# Fitting a nanobody to ammonia monooxygenase

The target is ammonia monooxygenase from Alphaproteobacteria, possibly a single domain of it: MTVLFGPFLNVLEGGYMARCPGCDEVHFIPTNPFRYAERPCWDFNGNPDAPTFSPSLLIRTGRAVDPNFVREEGDPPDVCHSFIRDGQWQFCSDSTHHLAGQTVPMLPWSDDE

The starting binder is a nanobody: QVQLVESGGGSVQAGGSLRLSCVASGDTSSIKTMGWFRQAPGKEREGVAALSRKTGSTYYADSVKGRFTVSLDNAKNTVYLQMNSLKPEDTALYYCAAGLYSTGNEFWEQLVDYWGQGTQVTVSA

Computed backbone of the complex, before any changes:
Amino acid sequence: MTVLFGPFLNVLEGGYMARCPGCDEVHFIPTNPFRYAERPCWDFNGNPDAPTFSPSLLIRTGRAVDPNFVREEGDPPDVCHSFIRDGQWQFCSDSTHHLAGQTVPMLPWSDDE
Amino acid sequence: QVQLVESGGGSVQAGGSLRLSCVASGDTSSIKTMGWFRQAPGKEREGVAALSRKTGSTYYADSVKGRFTVSLDNAKNTVYLQMNSLKPEDTALYYCAAGLYSTGNEFWEQLVDYWGQGTQVTVSA
């Protein structure tokens, strides 16, 4: 079971998990440079009620080449580019999901998950 | 509980191909993400490829992008890693990994809930 830090974050070793409403996925945000010395780490304002992480998050995904995978019509290469500021996702317009260019509140984690 | 069993490891010459398989059993309906990690001697374990069962999103490490393909056969609860154009640098112990959260972006080790035992891949020059 994960450990909540305020309503929006779960704590893991070396960073935090947040629910992304654009991707409908979980993003892990590493913040401990001693644990991740060769990987980018984010600055976190330490405020669980209004999280800010710096700099932006840029996530690129590709679809697997799977003979059984059925690609949906219009599936582009997935890009999720965002800032997390004051407890809100600020999605950049180059994101390829439905919240591109929009600012929305972070999603609370639920114990009924 | 979930059990993961890898197969398909072995030795191959540089430029060759290999296909790893990982069969999941147990309470597999709870798994949202499946993928592969590897650990070379003297190095930390790193994510190689992952696929979200929820969203269909995939992740590939930059070092394998274009050469490796992750895929899933839901009927067999089996995830595959097709490894083409293999290099000596791909030599490692490859682990199947499964997670309860959908994270088809970079599949961080901290998000893995179940591990396989690993299967060795050796690529000779």

Residues are numbered sequentially along each chain, not by an antibody scheme. All structures and outcomes here are computed rather than measured, and real binding may differ.

The site centers on the target strand from D24 to F28. The binder's CDR2 meets target D24, E25 and the loop from T61 to R63. Its CDR3 hydrogen-bonds to target E25 and V26, reaching M17 and W109 in one direction and F28, Y36 and R39 in another. Each variant is compared with its parent, the best design so far.

## 1. S102Y

The replacement S102Y is predicted to impair binding severely. In the parent, this CDR3 serine pairs its backbone with that of target V26; the variant has no reliable docking position. Tyrosine has the same backbone groups, so its bulky ring may be preventing the close approach that pairing requires.

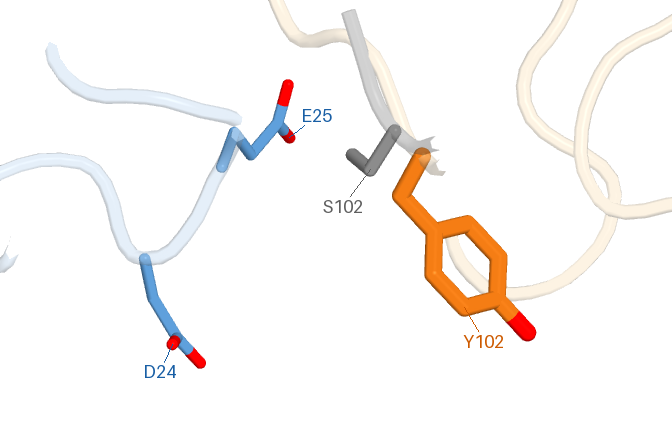
S102Y near target D24 and E25, with the old side chain gray, the new one orange and target residues blue. Only one of the repeated predictions is pictured each time, with dashes for its possible hydrogen bonds; only those that persist from model to model count as bonds in the text.

## 2. Y101F

With Y101F in CDR3, predicted affinity decreases. Binder Y101 rests against target T2, M17, V26 and W109, a largely nonpolar patch. Phenylalanine keeps the ring and loses only the hydroxyl, yet its placement is uncertain. The hydroxyl appears useful, although the parent's contacts do not show why.

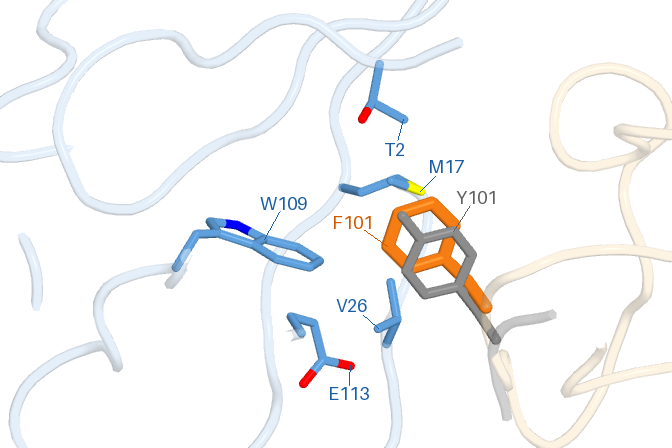
Y101F among target T2, M17, V26, W109 and E113.

## 3. G56P, S57R and Y59F

The CDR2 combination G56P, S57R and Y59F underperforms in silico. Binder R57 turns serine's hydrogen bond with target E25 into a salt bridge, but the pose shifts and binder T55 no longer packs against E25. P56 only grazes the target, and F59 loses tyrosine's faint contact with target G62. A favorable charge pair evidently does not guarantee a better interface.

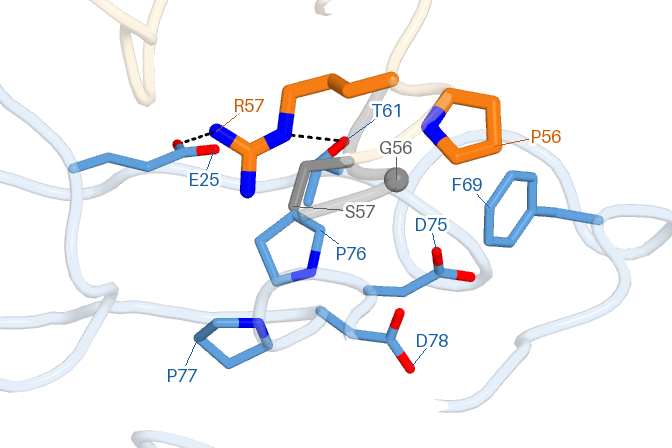
S57R and G56P with target E25, T61, F69, D75 and P76.

## 4. Q110Y

Q110Y, in CDR3, is predicted to improve binding. The binder's glutamine lies against target L12, F28 and Y36 and hydrogen-bonds to Y36. Tyrosine gives up L12 and that bond, but packs against F28, Y36 and R39 and hydrogen-bonds to R39. A ring with a polar tip plausibly suits this mix of aromatic and charged neighbors. Binder E106 also gains hydrogen bonds and packing with target R60, while binder L111 leaves target L12. This variant becomes the parent.

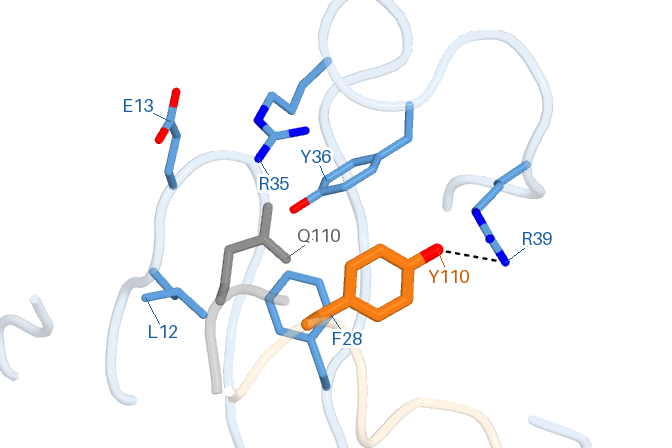
Q110Y beside target L12, F28, Y36 and R39.

## 5. K54R, G56N and Y110F

Predicted affinity decreases sharply with K54R, G56N and Y110F, and no convincing complex emerges. Arginine could in principle preserve binder K54's salt bridge with target D24. However, asparagine reduces CDR2's backbone freedom, and phenylalanine lacks the hydroxyl for bonding to target R39. Any of these changes could contribute.

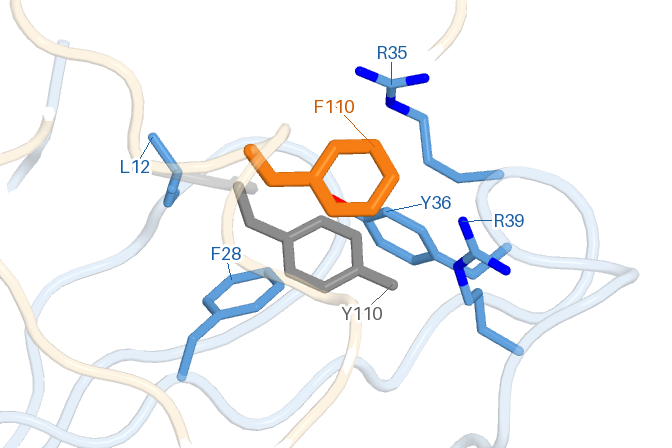
Y110F beside target F28, Y36 and R39.

## 6. S102D, N105G and F107Y

Together, S102D, N105G and F107Y underperform badly in silico, leaving the binding mode unresolved. Aspartate brings negative charge toward the target's acidic D24 and E25. Glycine removes the binder side chain that lies against target I59, and tyrosine adds a hydroxyl to a ring nestled among target P30, W42 and I59. Their effects cannot be separated.

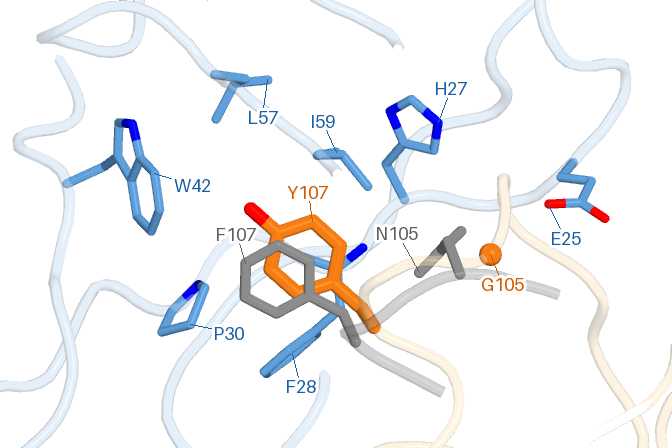
F107Y and N105G drawn on the parent's pose, near target F28, P30, W42 and I59.

## 7. T103F, N105D and Y110L

The set T103F, N105D and Y110L is predicted to impair binding greatly. No dependable pose remains, so explanations rest on the parent. Phenylalanine may crowd target V26, which binder T103 touches. Aspartate puts a charge beside nonpolar target I59, and leucine removes both the ring and the hydroxyl that binder Y110 presents to the target.

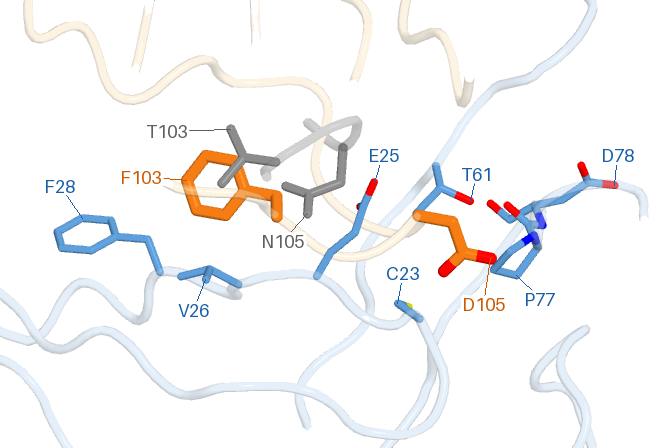
N105D and T103F drawn on the parent's pose, near target E25, V26, F28 and T61.

## 8. G56P, Y101F and N105S

With G56P, Y101F and N105S, predicted affinity decreases. Binder F101 still fills the patch at target M17, V26 and W109, but loses the hydrogen bond that tyrosine makes to target T2 in this parent, offering a possible role for the hydroxyl. Binder S105 touches target T61 instead of I59, and P56 makes no lasting contact. New hydrogen bonds from binder T103 and G104 apparently fail to offset the losses, which include binder T55's hold on target E25.

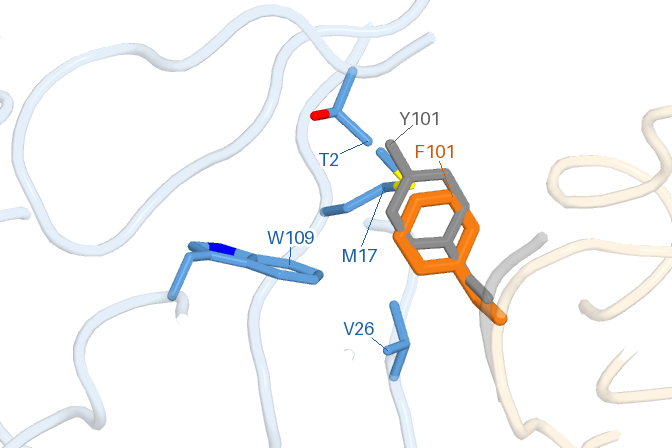
Y101F among target T2, M17, V26 and W109.

## 9. S57E, Y59H and Y101F

The variant carrying S57E, Y59H and Y101F underperforms by a wide margin in silico and cannot be placed reliably. Binder S57 hydrogen-bonds to target E25, so a glutamate there probably meets repulsion. Y101F again removes the bond to target T2, while Y59H alters a residue that only brushes target R60 and G62.

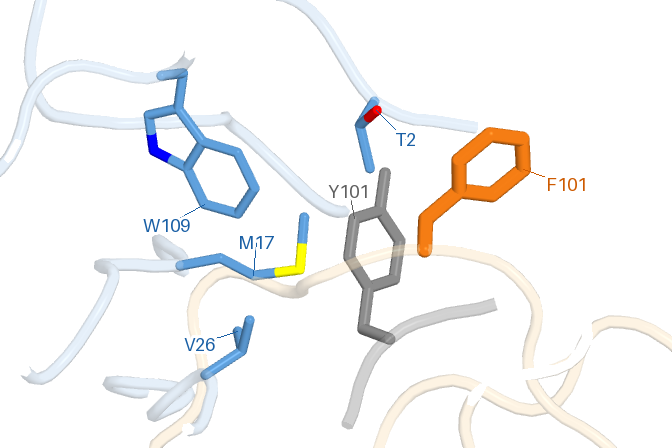
Y101F drawn on the parent's pose, among target T2, M17, V26 and W109.

## 10. S52G, T55P and Y110R

S52G, T55P and Y110R bring a large decrease in predicted affinity, with no settled pose. Proline cannot reproduce binder T55's hydrogen bond to target E25, and glycine may loosen CDR2. Arginine at binder position 110 would face target R39, setting like charges where the parent has a hydrogen bond.

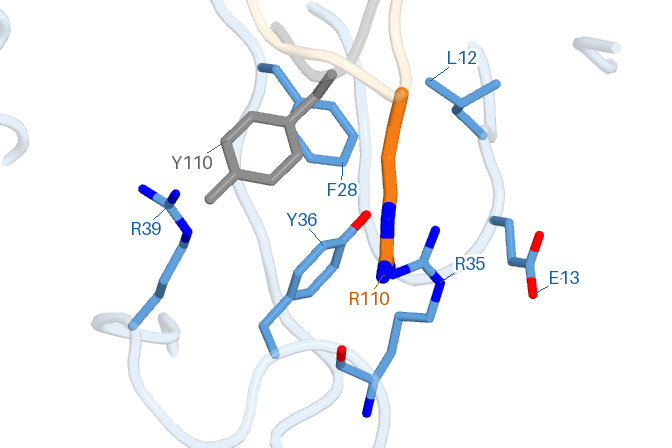
Y110R drawn on the parent's pose, beside target F28, R35, Y36 and R39.

## 11. G56S, S57D and Y59L

Combining G56S, S57D and Y59L is predicted to impair binding severely, and the docking becomes uncertain. Binder G56 and Y59 have only glancing contacts in the parent. Aspartate at 57, like glutamate before it, places an acid beside target E25, making repulsion a plausible but unisolated cause.

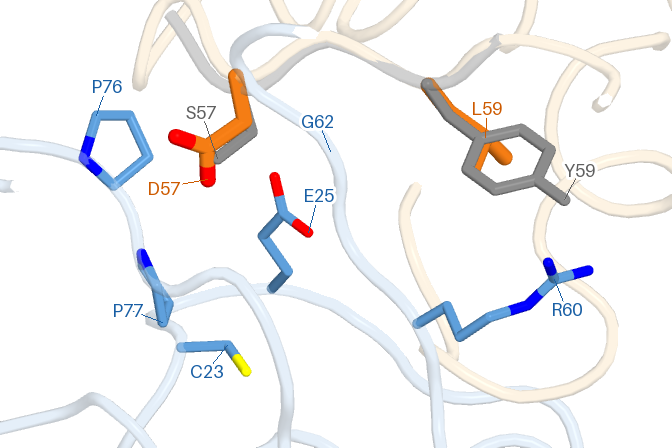
S57D and Y59L drawn on the parent's pose, near target C23, E25, R60 and G62.

## 12. N105G, F107Y and Y110F

Predicted affinity decreases steeply for N105G, F107Y and Y110F, which yield no trustworthy complex. The variant removes the side chain that binder N105 rests on target I59 and the hydroxyl that binder Y110 offers target R39. F107Y has so far appeared only alongside N105G, so its own effect is unclear.

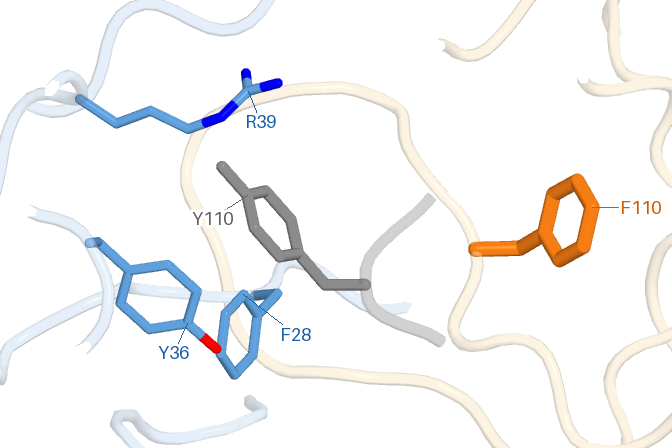
Y110F drawn on the parent's pose, beside target F28, Y36 and R39.

## 13. T55M, Y59V and Y101L

T55M, Y59V and Y101L strongly underperform in silico, without a well-defined pose. Methionine lacks the hydroxyl that binder T55 offers target E25, and valine shortens a marginal contact. Leucine keeps position 101 hydrophobic, but probably covers target M17, V26 and W109 less well than a flat ring.

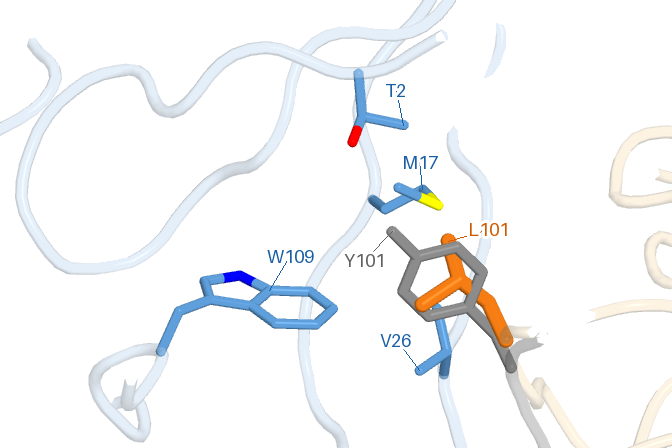
Y101L drawn on the parent's pose, among target T2, M17, V26 and W109.

## 14. S57R, F107Y and D113K

With S57R, F107Y and D113K, predicted affinity increases. Binder R57 packs against target C23 in place of serine's bond to E25. Y107 keeps target I59 but loses P30 and W42, and neither residue at binder position 113 has a persistent contact. These contacts do not explain the gain, though added positive charge may suit the acidic target. S57R and F107Y both appeared in weaker-predicted variants, so their companions seem to matter. All three replacements pass into the new parent.

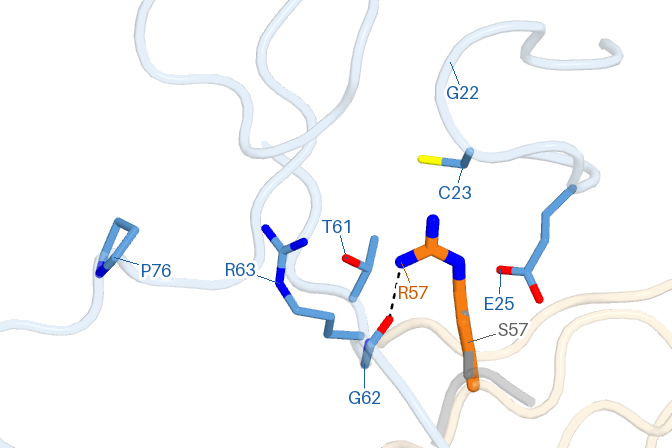
S57R near target C23, E25, T61, G62 and R63.

## 15. R57W, T58I and Y101S

R57W, T58I and Y101S are predicted to impair binding heavily, and the model finds no secure placement. Tryptophan removes the positive charge near target C23 and E25, while isoleucine may disturb binder T58's backbone pairing with target G62. Serine at 101 is probably too small to cover target M17, V26 and W109, despite having a hydroxyl.

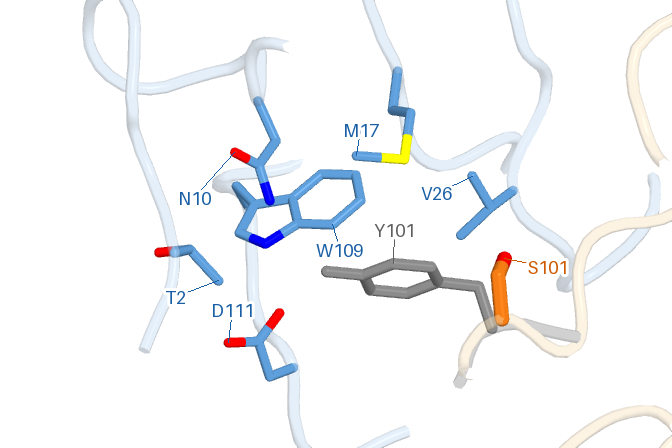
Y101S drawn on the parent's pose, among target T2, M17, V26 and W109.

## 16. S30R, S52T and T55H

The variant with S30R, S52T and T55H outperforms its parent in silico. Binder T55 bonds to and packs against target E25; histidine engages D24 instead and pairs its backbone with target V65. R30 in CDR1 has no stable contact, and T52, like serine, only skims target E25. Binder Y59 and Y107 gain packing on target G62 and F28, respectively, while binder T58 loses its pairing with G62. Histidine is the most visible contributor, but is not tested alone. All three are carried forward.

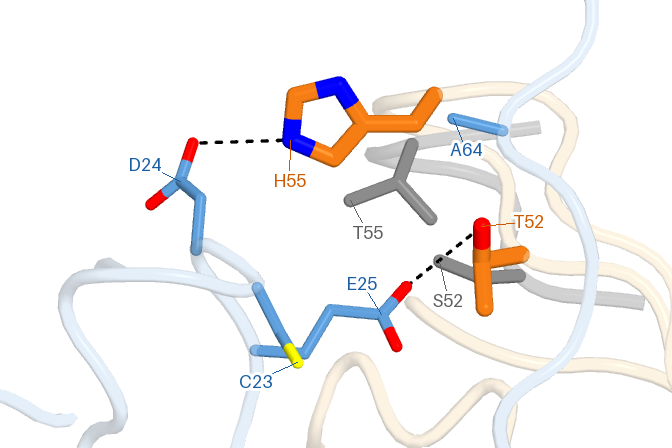
T55H and S52T near target C23, D24, E25 and A64.

## 17. G104S

G104S is predicted to impair binding. The binder's glycine uses its backbone to bond with both target E25 and G62. Serine adds a hydrogen bond to E25 but loses G62, and binder Y59 lets go of target R60. Despite some new contacts nearby, even a small side chain seems to disturb this close fit.

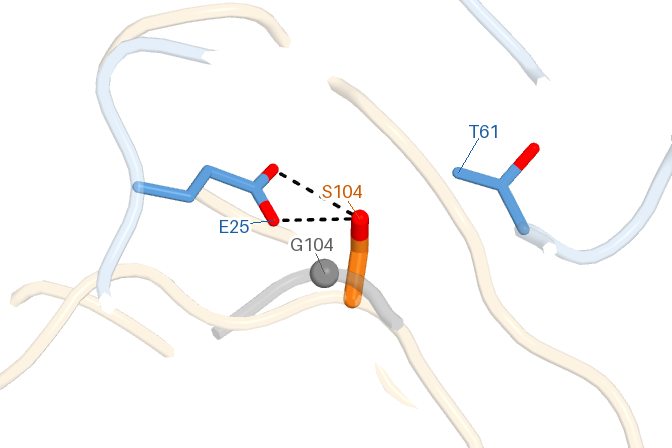
G104S beside target E25 and T61.

## 18. L100F, T103E and N105D

For L100F, T103E and N105D, predicted affinity decreases greatly and no credible pose is found. Phenylalanine enlarges a residue that just reaches target D111. Glutamate puts charge against nonpolar target V26, and aspartate cannot donate the side-chain hydrogen bond that binder N105 can offer V26's backbone. Both acids may also be repelled by target E25.

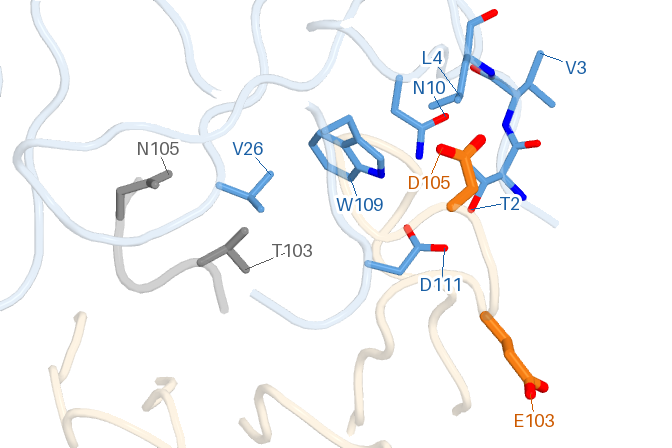
N105D and T103E drawn on the parent's pose, near target T2, V26, W109 and D111.

## What the target favors

Variant 16 is the best design overall, carrying S30R, S52T, T55H, S57R, F107Y, Q110Y and D113K. It far outperforms the starting nanobody in silico, with a moderately confident interface.

Its sequence is: QVQLVESGGGSVQAGGSLRLSCVASGDTSRIKTMGWFRQAPGKEREGVAALTRKHGRTYYADSVKGRFTVSLDNAKNTVYLQMNSLKPEDTALYYCAAGLYSTGNEYWEYLVKYWGQGTQVTVSA

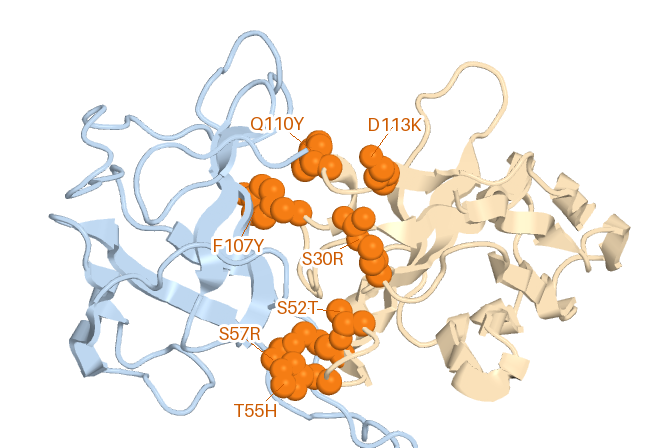
The final complex, with the target pale blue, the binder pale orange and side chains that differ from the start as orange spheres.

The predictions favor a CDR3 lying close along target E25 and V26, with small serine at binder position 102 and glycine at 104. Neutral, polar T103 and N105 accompany them in the best design.

Aromatic rings flank this stretch. Binder Y101 covers target M17, V26 and W109, and is preferred to phenylalanine. Binder Y110 meets target F28, Y36 and R39 and supplies the one predicted gain traceable to a single replacement. Binder Y107 packs against target F28, P30, R39 and I59.

Complementary charges complete the modelled interface. Binder K54 and H55 engage target D24, binder R57 forms a salt bridge with target E25, and binder E106 pairs with target R39 and R60.

The predictions disfavor bulk at binder position 102, a side chain at 104 and loss of the hydroxyl at 101. More tentatively, because the evidence comes from combined replacements, they favor keeping tyrosine at 110 and avoiding acids at 57, 102, 103 and 105, near the target's acidic strand.